The target is a DUF1398 family protein from Enterococcus.

Target sequence: MSLNYKAIEQVVNEETDTGGFPQLIRAFKALNVNKYEYFVAEGLYRYHDAHSFVDMKMNGVPKIVEKETSFNGITEAVKQAQAGVINFEQFCELAGKSGISYWVSDLETMTIAYCDLFGTIILTEPIPEAENN

Starting nanobody, numbered sequentially along the chain: QVQLVESGGGLVQAGGSLRLSCAASGYSLSNYNMGWFRQAPGKEREGVAAMTLSGVSTLYADSVKGRFTISRDKGKNTVYLQMDSLKPEDTATYYCAAISNENVTRPVKQWGQGTQVTVSS

Modelled complex:
Amino acid sequence: MSLNYKAIEQVVNEETDTGGFPQLIRAFKALNVNKYEYFVAEGLYRYHDAHSFVDMKMNGVPKIVEKETSFNGITEAVKQAQAGVINFEQFCELAGKSGISYWVSDLETMTIAYCDLFGTIILTEPIPEAENN
Amino acid sequence: QVQLVESGGGLVQAGGSLRLSCAASGYSLSNYNMGWFRQAPGKEREGVAAMTLSGVSTLYADSVKGRFTISRDKGKNTVYLQMDSLKPEDTATYYCAAISNENVTRPVKQWGQGTQVTVSS
């Protein structure tokens, strides 16, 4: 079963307008998305189901990925993004400055892994689950 | 079924050059971050060179910087490692990898079988 590009795009657009991150995750699961990735150098999203993927640019902005990794750098960037202090483009710039080439949001384990270009995990964070109201 | 096959290894004198190839079948290499890794006996496997799926960015281990160059040929679905100014400490089995995160504990999706590089002094 192939992924629905238009439905995924609509879910993302609705999140930027009204919904929160937990609602986004529920919607992705309903569309059979089991993980998604963001590639910092390309400014590119990739959404997976069990057997396939689709790539989307959406609001992605290519950023330079530095050669040196920084656990403290990516940890602080995540903290600032979660606190609403920085926007997505600023987060991607800081992630790139911290040597992060891509991150993976795994919706089966509910975790996010931030990786360098060799695929070494620099930071793993839990994905917050929504309260069903 | 996806396979990665490395070739181009061999015995070479210090200061010499080799070019490793990694041919993929079953999918396009342009869909993955691609890398070369190596493992010497008794040591852990280490990253040597990698490139992003678009080819816009590369990363090299400090020990090979300036001596090794990763590249690809999209038409041949092949990634290369040009190894110049080889040193005895470059002796290892070299592996090609399609880098992706199948889950948060295993970031490398597919390994080749490896090709031996031996650099004599």
């Amino acid at each position: 079963m192939s992924l629905n590009y238009k439905a995924i795009e609509q879910v993302v657009n609705e999140e930027t307008d009204t919904g929160g991150f937990p609602q986004l995750i529920r919607a992705f699961k309903a569309l059979n998305v089991n993980k998604y990735e963001y590639f910092v150098a390309e400014g590119l999203y990739r959404y997976h189901d069990a057997h396939s993927f689709v790539d989307m640019k959406m609001n992605g902005v290519p950023k330079i990925v530095e050669k040196e990794t920084s656990f403290n750098g990516i940890t602080e960037a995540v903290k600032q993004a979660q606190a609403g202090v920085i926007n997505f483009e600023q987060f991607c710039e800081l992630a790139g400055k911290s040597g992060i080439s891509y991150w993976v949001s795994d919706l089966e384990t509910m975790t996010i892994a931030y990786c360098d270009l060799f695929g070494t995990i620099i930071l793993t964070e839990p994905i917050p689950e929504a309260e069903n109201n | 079924q996806v396979q990665l096959v490395e070739s181009g290894g061999g015995l070479v004198q210090a200061g010499g050059s080799l070019r490793l190839s990694c041919a993929a079948s079953g999918y396009s290499l342009s869909n993955y971050n691609m890398g070369w890794f190596r493992q010497a006996p008794g040591k852990e496997r280490e990253g040597v060179a990698a490139m992003t799926l678009s080819g816009v960015s590369t990363l090299y281990a400090d020990s090979v910087k300036g001596r090794f160059t990763i590249s690809r040929d999209k038409g041949k679905n092949t990634v290369y490692l040009q190894m110049d100014s080889l040193k005895p400490e470059d002796t290892a089995t070299y592996y090609c990898a399609a880098i992706s995160n199948e889950n948060v504990t295993r970031p490398v999706k597919q390994w080749g079988q490896g090709t031996q590089v031996t650099v004599s002094s």

All structures and outcomes here are computed, and none comes from a laboratory measurement.

## Mutant 1: N33→V, T52→K

With N33→V in CDR1 and T52→K in CDR2, predicted binding falls sharply relative to the running best, here the starting nanobody. Originally, binder N33 and T52 both rest against target L117, and T52 hydrogen-bonds to target E42. The mutant cannot be placed reliably, so its contacts are unknown. A long lysine may not fit where threonine sat, although either edit could be responsible.

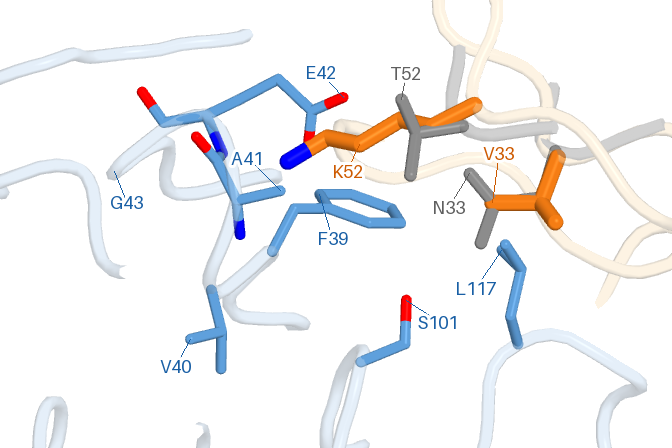
T52→K and N33→V laid onto the earlier pose near target F39, E42 and L117, with old side chains gray, new ones orange and target residues blue. The close-ups each come from a single predicted structure, whose polar contacts are dashed; only those that persist from model to model count as bonds in the text.

## Mutant 2: N33→V, L53→I

Carrying N33→V and L53→I in CDR2, the binder is predicted to underperform the running best by a wide margin. V33 still meets target L117, while I53 keeps leucine's contacts with target F39 and E42 and adds a backbone hydrogen bond to E42. These contacts do not explain the loss. Both new side chains branch close to the backbone, which may strain the loops.

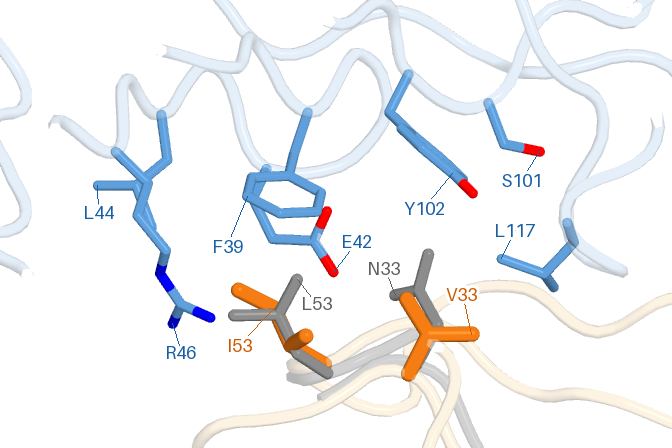
L53→I and N33→V beside target F39, E42, L44 and L117.

## Mutant 3: N31→R, V108→N

The computed binding call for N31→R in CDR1 with V108→N in CDR3 is a gain. Binder R31, like the asparagine, hydrogen-bonds through its backbone to target R46 and lies against target F53. Binder position 108 has no stable contact in either form. The new contacts arise elsewhere in CDR3, where binder N103 hydrogen-bonds to target D106 and binder V104 meets target I121. The benefit may therefore be indirect, and cannot be assigned to one edit. Both are carried forward.

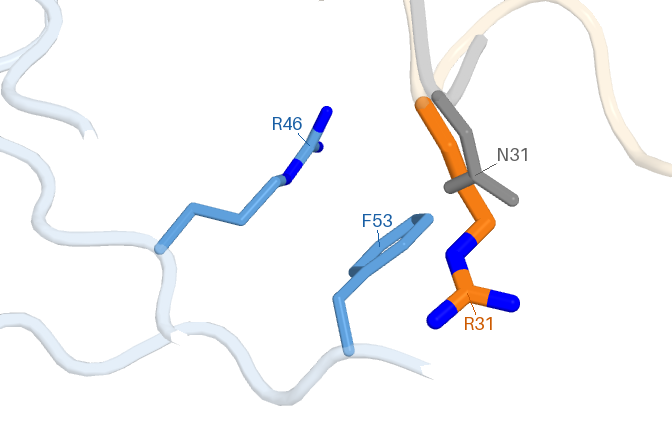
N31→R beside target R46 and F53.

## Mutant 4: L59→I, N101→F

After L59→I in CDR2 and N101→F in CDR3, modelled binding deteriorates. Binder I59 retains contact with target K67, L117 and F118. Binder N101 touched target E37 and formed a backbone hydrogen bond to it; F101 bonds to target K35 instead and lies against target Y102, V104, C115 and I121. The CDR3 contacts gained in mutant 3 disappear. The ring may rearrange the loop, or isoleucine may fit less well at 59.

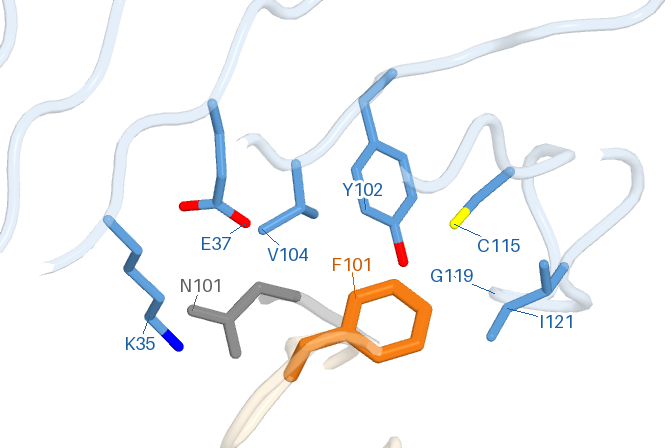
N101→F among target K35, E37, Y102, V104, C115 and I121.

## Mutant 5: T52→S, L53→F

With T52→S and L53→F, both in CDR2, predicted binding moves upward. Binder S52 keeps the hydrogen bond to target E42 but gives up contact with target L117. Binder F53 covers target F39 and E42, as leucine did, and also reaches L44. Framework D62 gains a salt bridge to target K67, while the CDR3 contacts from mutant 3 lapse. A smaller hydroxyl-bearing residue beside a broad hydrophobic ring plausibly suits this surface, though their contributions are not separated. Both edits join the running best.

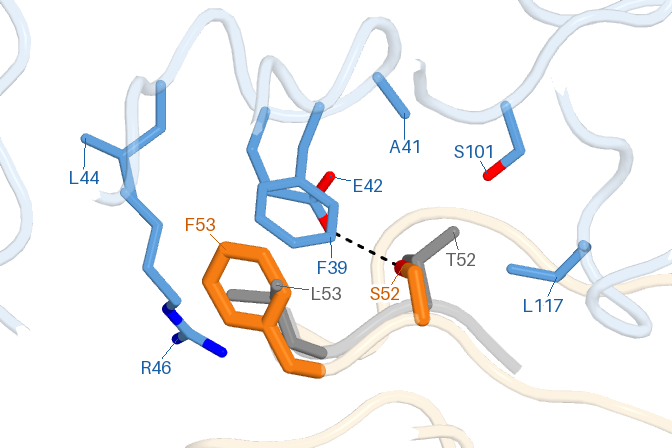
L53→F and T52→S near target F39, E42, L44 and L117.

## Mutant 6: N101→A, T105→V

Given the CDR3 edits N101→A and T105→V, the binder is predicted to perform like the running best. Binder N101 only grazed target K35 and E37, whereas A101 settles against both and target V104, with a backbone hydrogen bond to E37. Binder position 105 loses faint contacts with target D106 and T109. The pose shifts, and binder D62 loses its salt bridge. Neither original side chain appears essential.

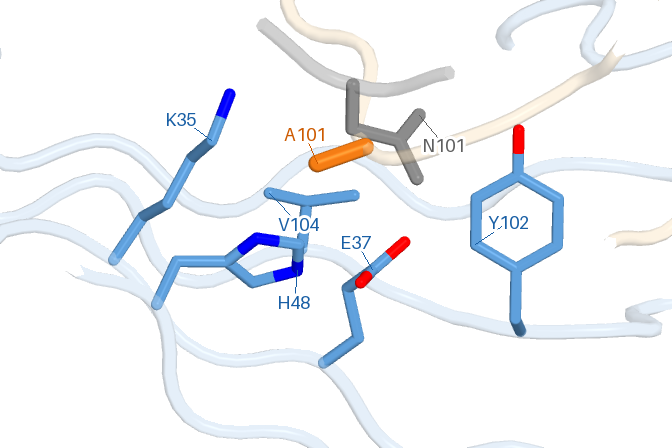
N101→A near target K35, E37 and V104.

## Mutant 7: S57→A, T105→V

For S57→A in CDR2 with T105→V, the predicted effect on binding is a loss. Binder position 57 still brushes target A41 and L117 but no longer V65, and position 105 brushes target D106 but no longer T109. Such marginal contacts explain little. Since T105→V was tolerated in mutant 6, suspicion falls on S57→A, whose missing hydroxyl may have supported CDR2.

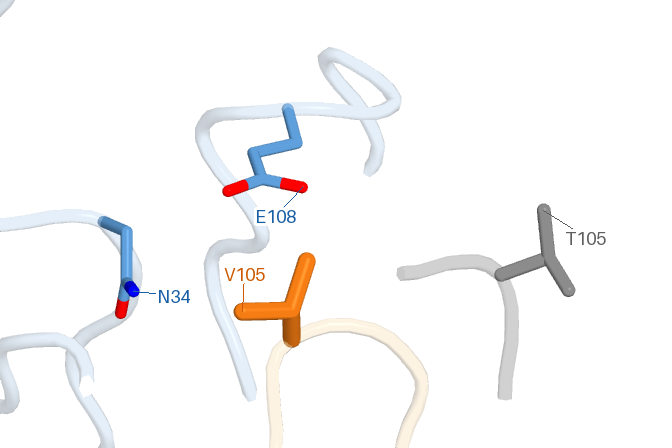
T105→V near target N34 and E108, with the old binder laid onto the new pose.

## Mutant 8: N101→A, N103→L

Under N101→A and N103→L in CDR3, computed binding holds steady. Binder A101 again bonds through its backbone to target E37 and touches E37 and target V104, while position 103 loses its slight contact with target K35. Binder V104 gains target Y102 and I121, and binder R106 forms a salt bridge to target E108. Added contacts in this loop need not improve the prediction.

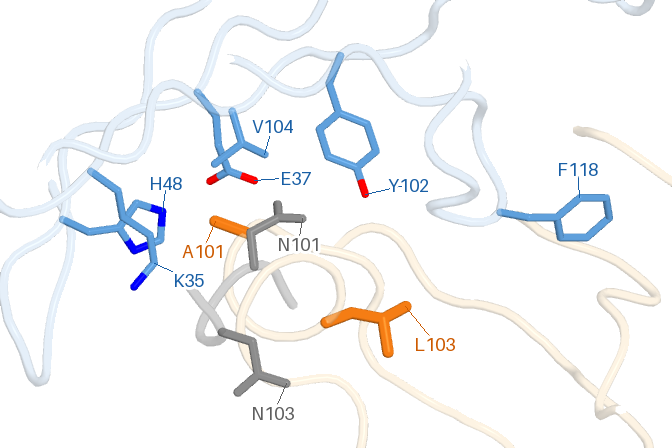
N101→A and N103→L near target K35, E37, Y102 and V104.

## Mutant 9: F53→V, L59→W

With F53→V and L59→W in CDR2, modelled binding moves steeply downward. Binder V53 keeps target F39 and E42 and adds a backbone hydrogen bond to E42, but falls short of L44. Binder W59 keeps target K67 and F118 and bonds to the K67 backbone, but leaves L117. Binder N33 gains hydrogen bonds to target S101 and the L117 backbone. The new polar contacts apparently cannot offset a poorer hydrophobic fit at one or both edited sites.

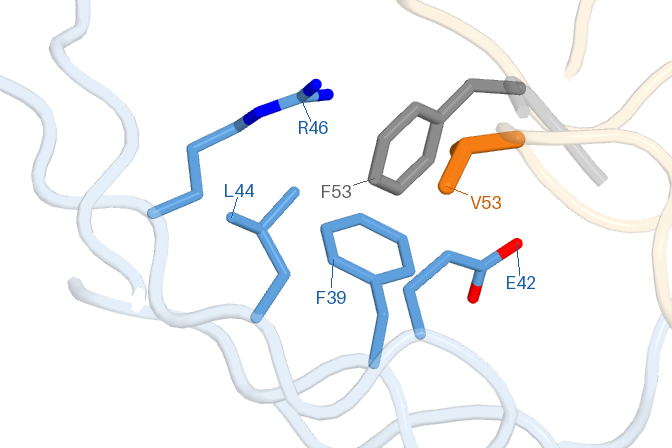
F53→V beside target F39, E42 and L44.

## Mutant 10: Y32→L, N103→H

Bearing Y32→L in CDR1 and N103→H, the binder performs about as well as the running best in the prediction. Binder Y32 lay against target F53; L32 does not, but binder Y27 takes up contact with that ring, perhaps compensating. Binder H103 remains peripheral, skimming target K35 and now D106. Binder N33 also loses contact with target L117 without evident cost.

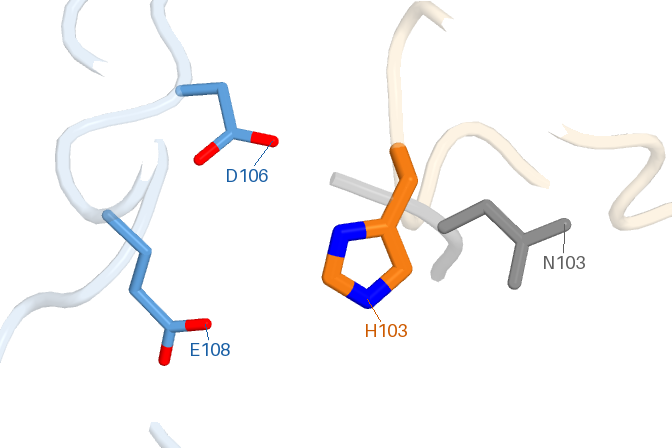
N103→H near target D106 and E108.

## Mutant 11: N101→Q, E102→I

The binding call for N101→Q and E102→I in CDR3 is no predicted change. Binder position 101 trades light contact with target K35 and E37 for light contact with K35 and H48, and position 102 no longer grazes K35. Binder K109 loses its hydrogen bond to the target F118 backbone. Removing the acid near K35 seems harmless, consistent with how little the two touched.

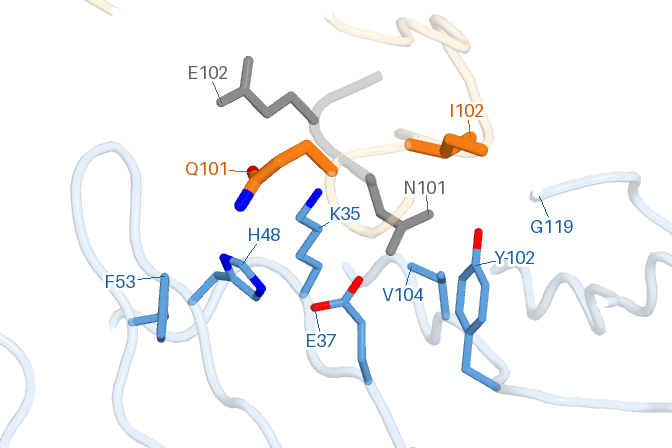
N101→Q and E102→I near target K35, E37 and H48.

## Mutant 12: N103→R, T105→V

Following N103→R and T105→V, expected binding stays level with the running best. The original residues skimmed target K35, D106 and T109, and neither replacement holds a persistent contact. Binder D62 and K109 lose their links to target K67 and F118. The added positive charge finds no partner, and those polar links appear dispensable.

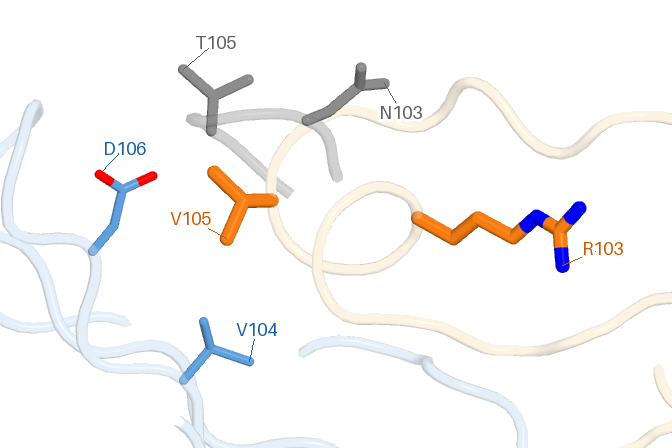
N103→R and T105→V near target V104 and D106, with the old binder laid onto the new pose.

## Mutant 13: N33→W, I99→Y

With N33→W in CDR1 and I99→Y in CDR3, predicted binding drops markedly. Binder position 33 moves from target L117 to F39 and Y102. Binder I99 lay against target F118, whereas Y99 hydrogen-bonds to the L117 backbone instead. The D62 and K109 links also go. The large rings may crowd the region around L117 and F118, displacing compact side chains that fitted it better.

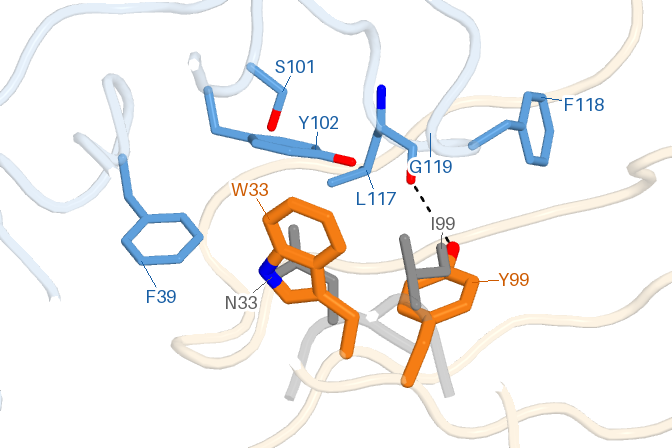
N33→W and I99→Y among target F39, Y102, L117 and F118.

## Mutant 14: S52→E, S54→P

With the CDR2 edits S52→E and S54→P, the binder is predicted to underperform the running best severely. Both serines hydrogen-bonded to target E42. Binder E52 now lies against target F39 and L117 with its negative charge close to E42, and P54, which cannot donate a hydrogen bond, contacts target L44. The pose shifts, and binder F53 leaves target F39. Lost hydrogen bonds and charge repulsion are the likely causes.

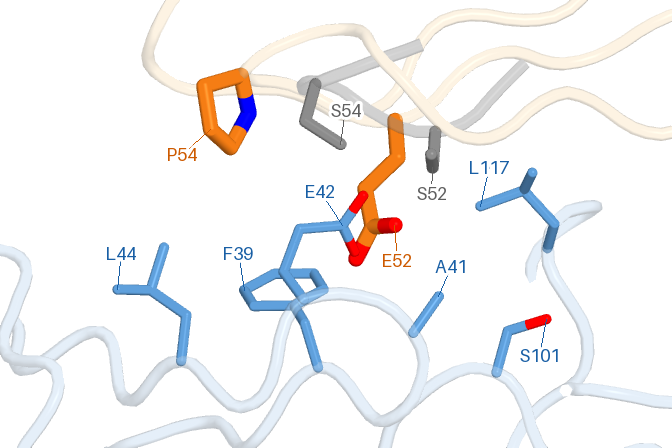
S52→E and S54→P near target F39, E42, L44 and L117.

## Mutant 15: A50→Y, F53→I

The computed call for A50→Y and F53→I in CDR2 is a large loss of binding. In the running best, binder A50 sits against target L117 and F118, and binder F53 spans target F39, E42 and L44. No dependable pose emerges for the mutant. Tyrosine may overfill the space at 50, but isoleucine at 53 also featured in the poor result of mutant 2.

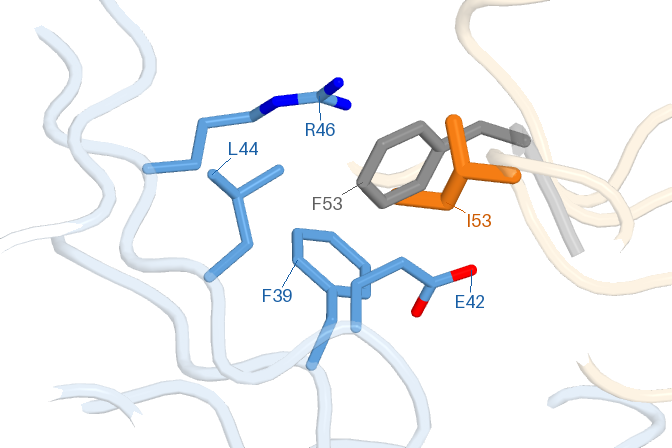
F53→I beside target F39, E42 and L44.

## Mutant 16: S52→K, V104→K

After S52→K in CDR2 and V104→K in CDR3, predicted binding deteriorates greatly. Binder K52 replaces serine's hydrogen bond to target E42 with a salt bridge, bonds to target S101 and touches A41 and L117. Binder V56 loses target A41, and D62 loses its salt bridge. Binder position 104, which only brushed target D106, now has no lasting contact. Together with mutants 1 and 14, this suggests that position 52 poorly accommodates a long side chain of either charge, although each had a companion edit.

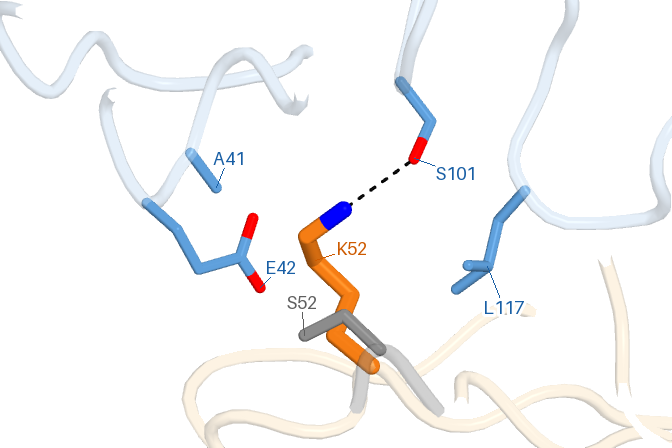
S52→K near target A41, E42, S101 and L117.

## Mutant 17: F53→L, N103→S

With F53→L and N103→S, modelled binding moves neither up nor down. Binder L53 keeps target F39 and E42 and adds a backbone hydrogen bond to E42, but misses L44. Binder S103 turns a faint contact with target K35 into a backbone hydrogen bond. Reaching L44 thus appears optional, and the gain in mutant 5 cannot simply be credited to phenylalanine.

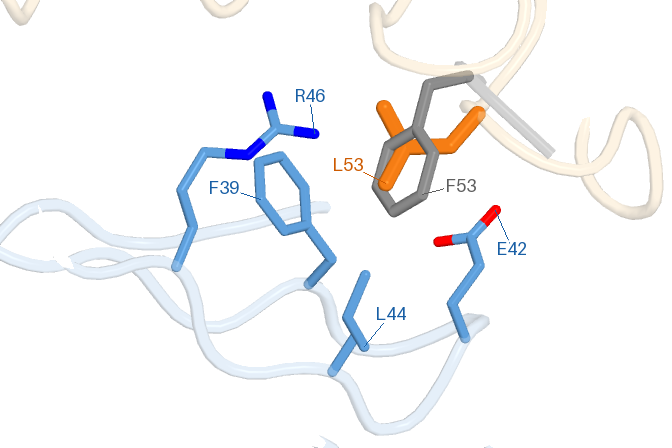
F53→L beside target F39, E42 and L44.

## Final design

The best design overall is mutant 5, which carries N31→R, T52→S, L53→F and V108→N. It is predicted to bind better than the starting nanobody, with a confidently modelled interface.

Final sequence: QVQLVESGGGLVQAGGSLRLSCAASGYSLSRYNMGWFRQAPGKEREGVAAMSFSGVSTLYADSVKGRFTISRDKGKNTVYLQMDSLKPEDTATYYCAAISNENVTRPNKQWGQGTQVTVSS

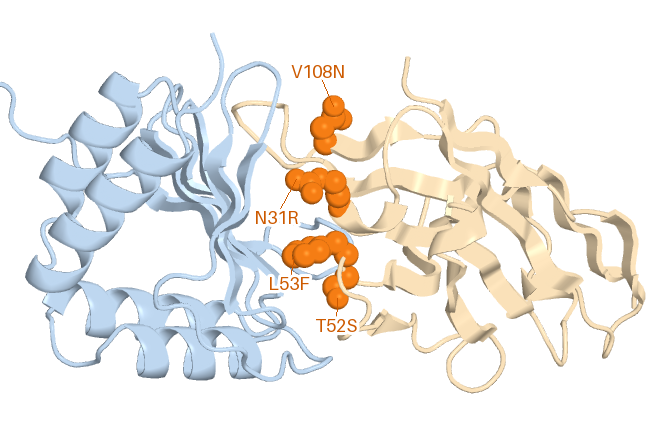
The final complex, with the target pale blue, the binder pale orange and side chains that differ from the start as orange spheres.

## What the predictions favor

CDR2 carries much of the modelled interface. Around target E42, the predictions favor small hydrogen-bond donors at binder positions 52 and 54, with serine at both in the best design. Long charged residues at 52 and proline at 54 accompany large losses, even when a salt bridge forms. Against target F39, binder position 53 suits phenylalanine or leucine, whereas the β-branched isoleucine and valine appear only in much poorer mutants.

Target L117 and F118 form a hydrophobic patch met by binder N33, F37, A50, L59 and I99. The predictions favor keeping these residues: every mutant altering 33, 50, 59 or 99 fares worse, and far worse when a bulky aromatic is introduced. Binder S57 is also worth retaining. Because all edits came in pairs, these preferences remain inferences.

At target R46 and F53, the best design uses a backbone hydrogen bond and packing from binder R31, with a nearby aromatic that can be Y32 or Y27. Binder positions 101–103 and 105 tolerate varied side chains, although phenylalanine at 101 is doubtful. Extra contacts there bring no predicted gain, and the polar links from binder D62 and K109 can lapse, so the priority is a close fit around target F39, E42, L117 and F118.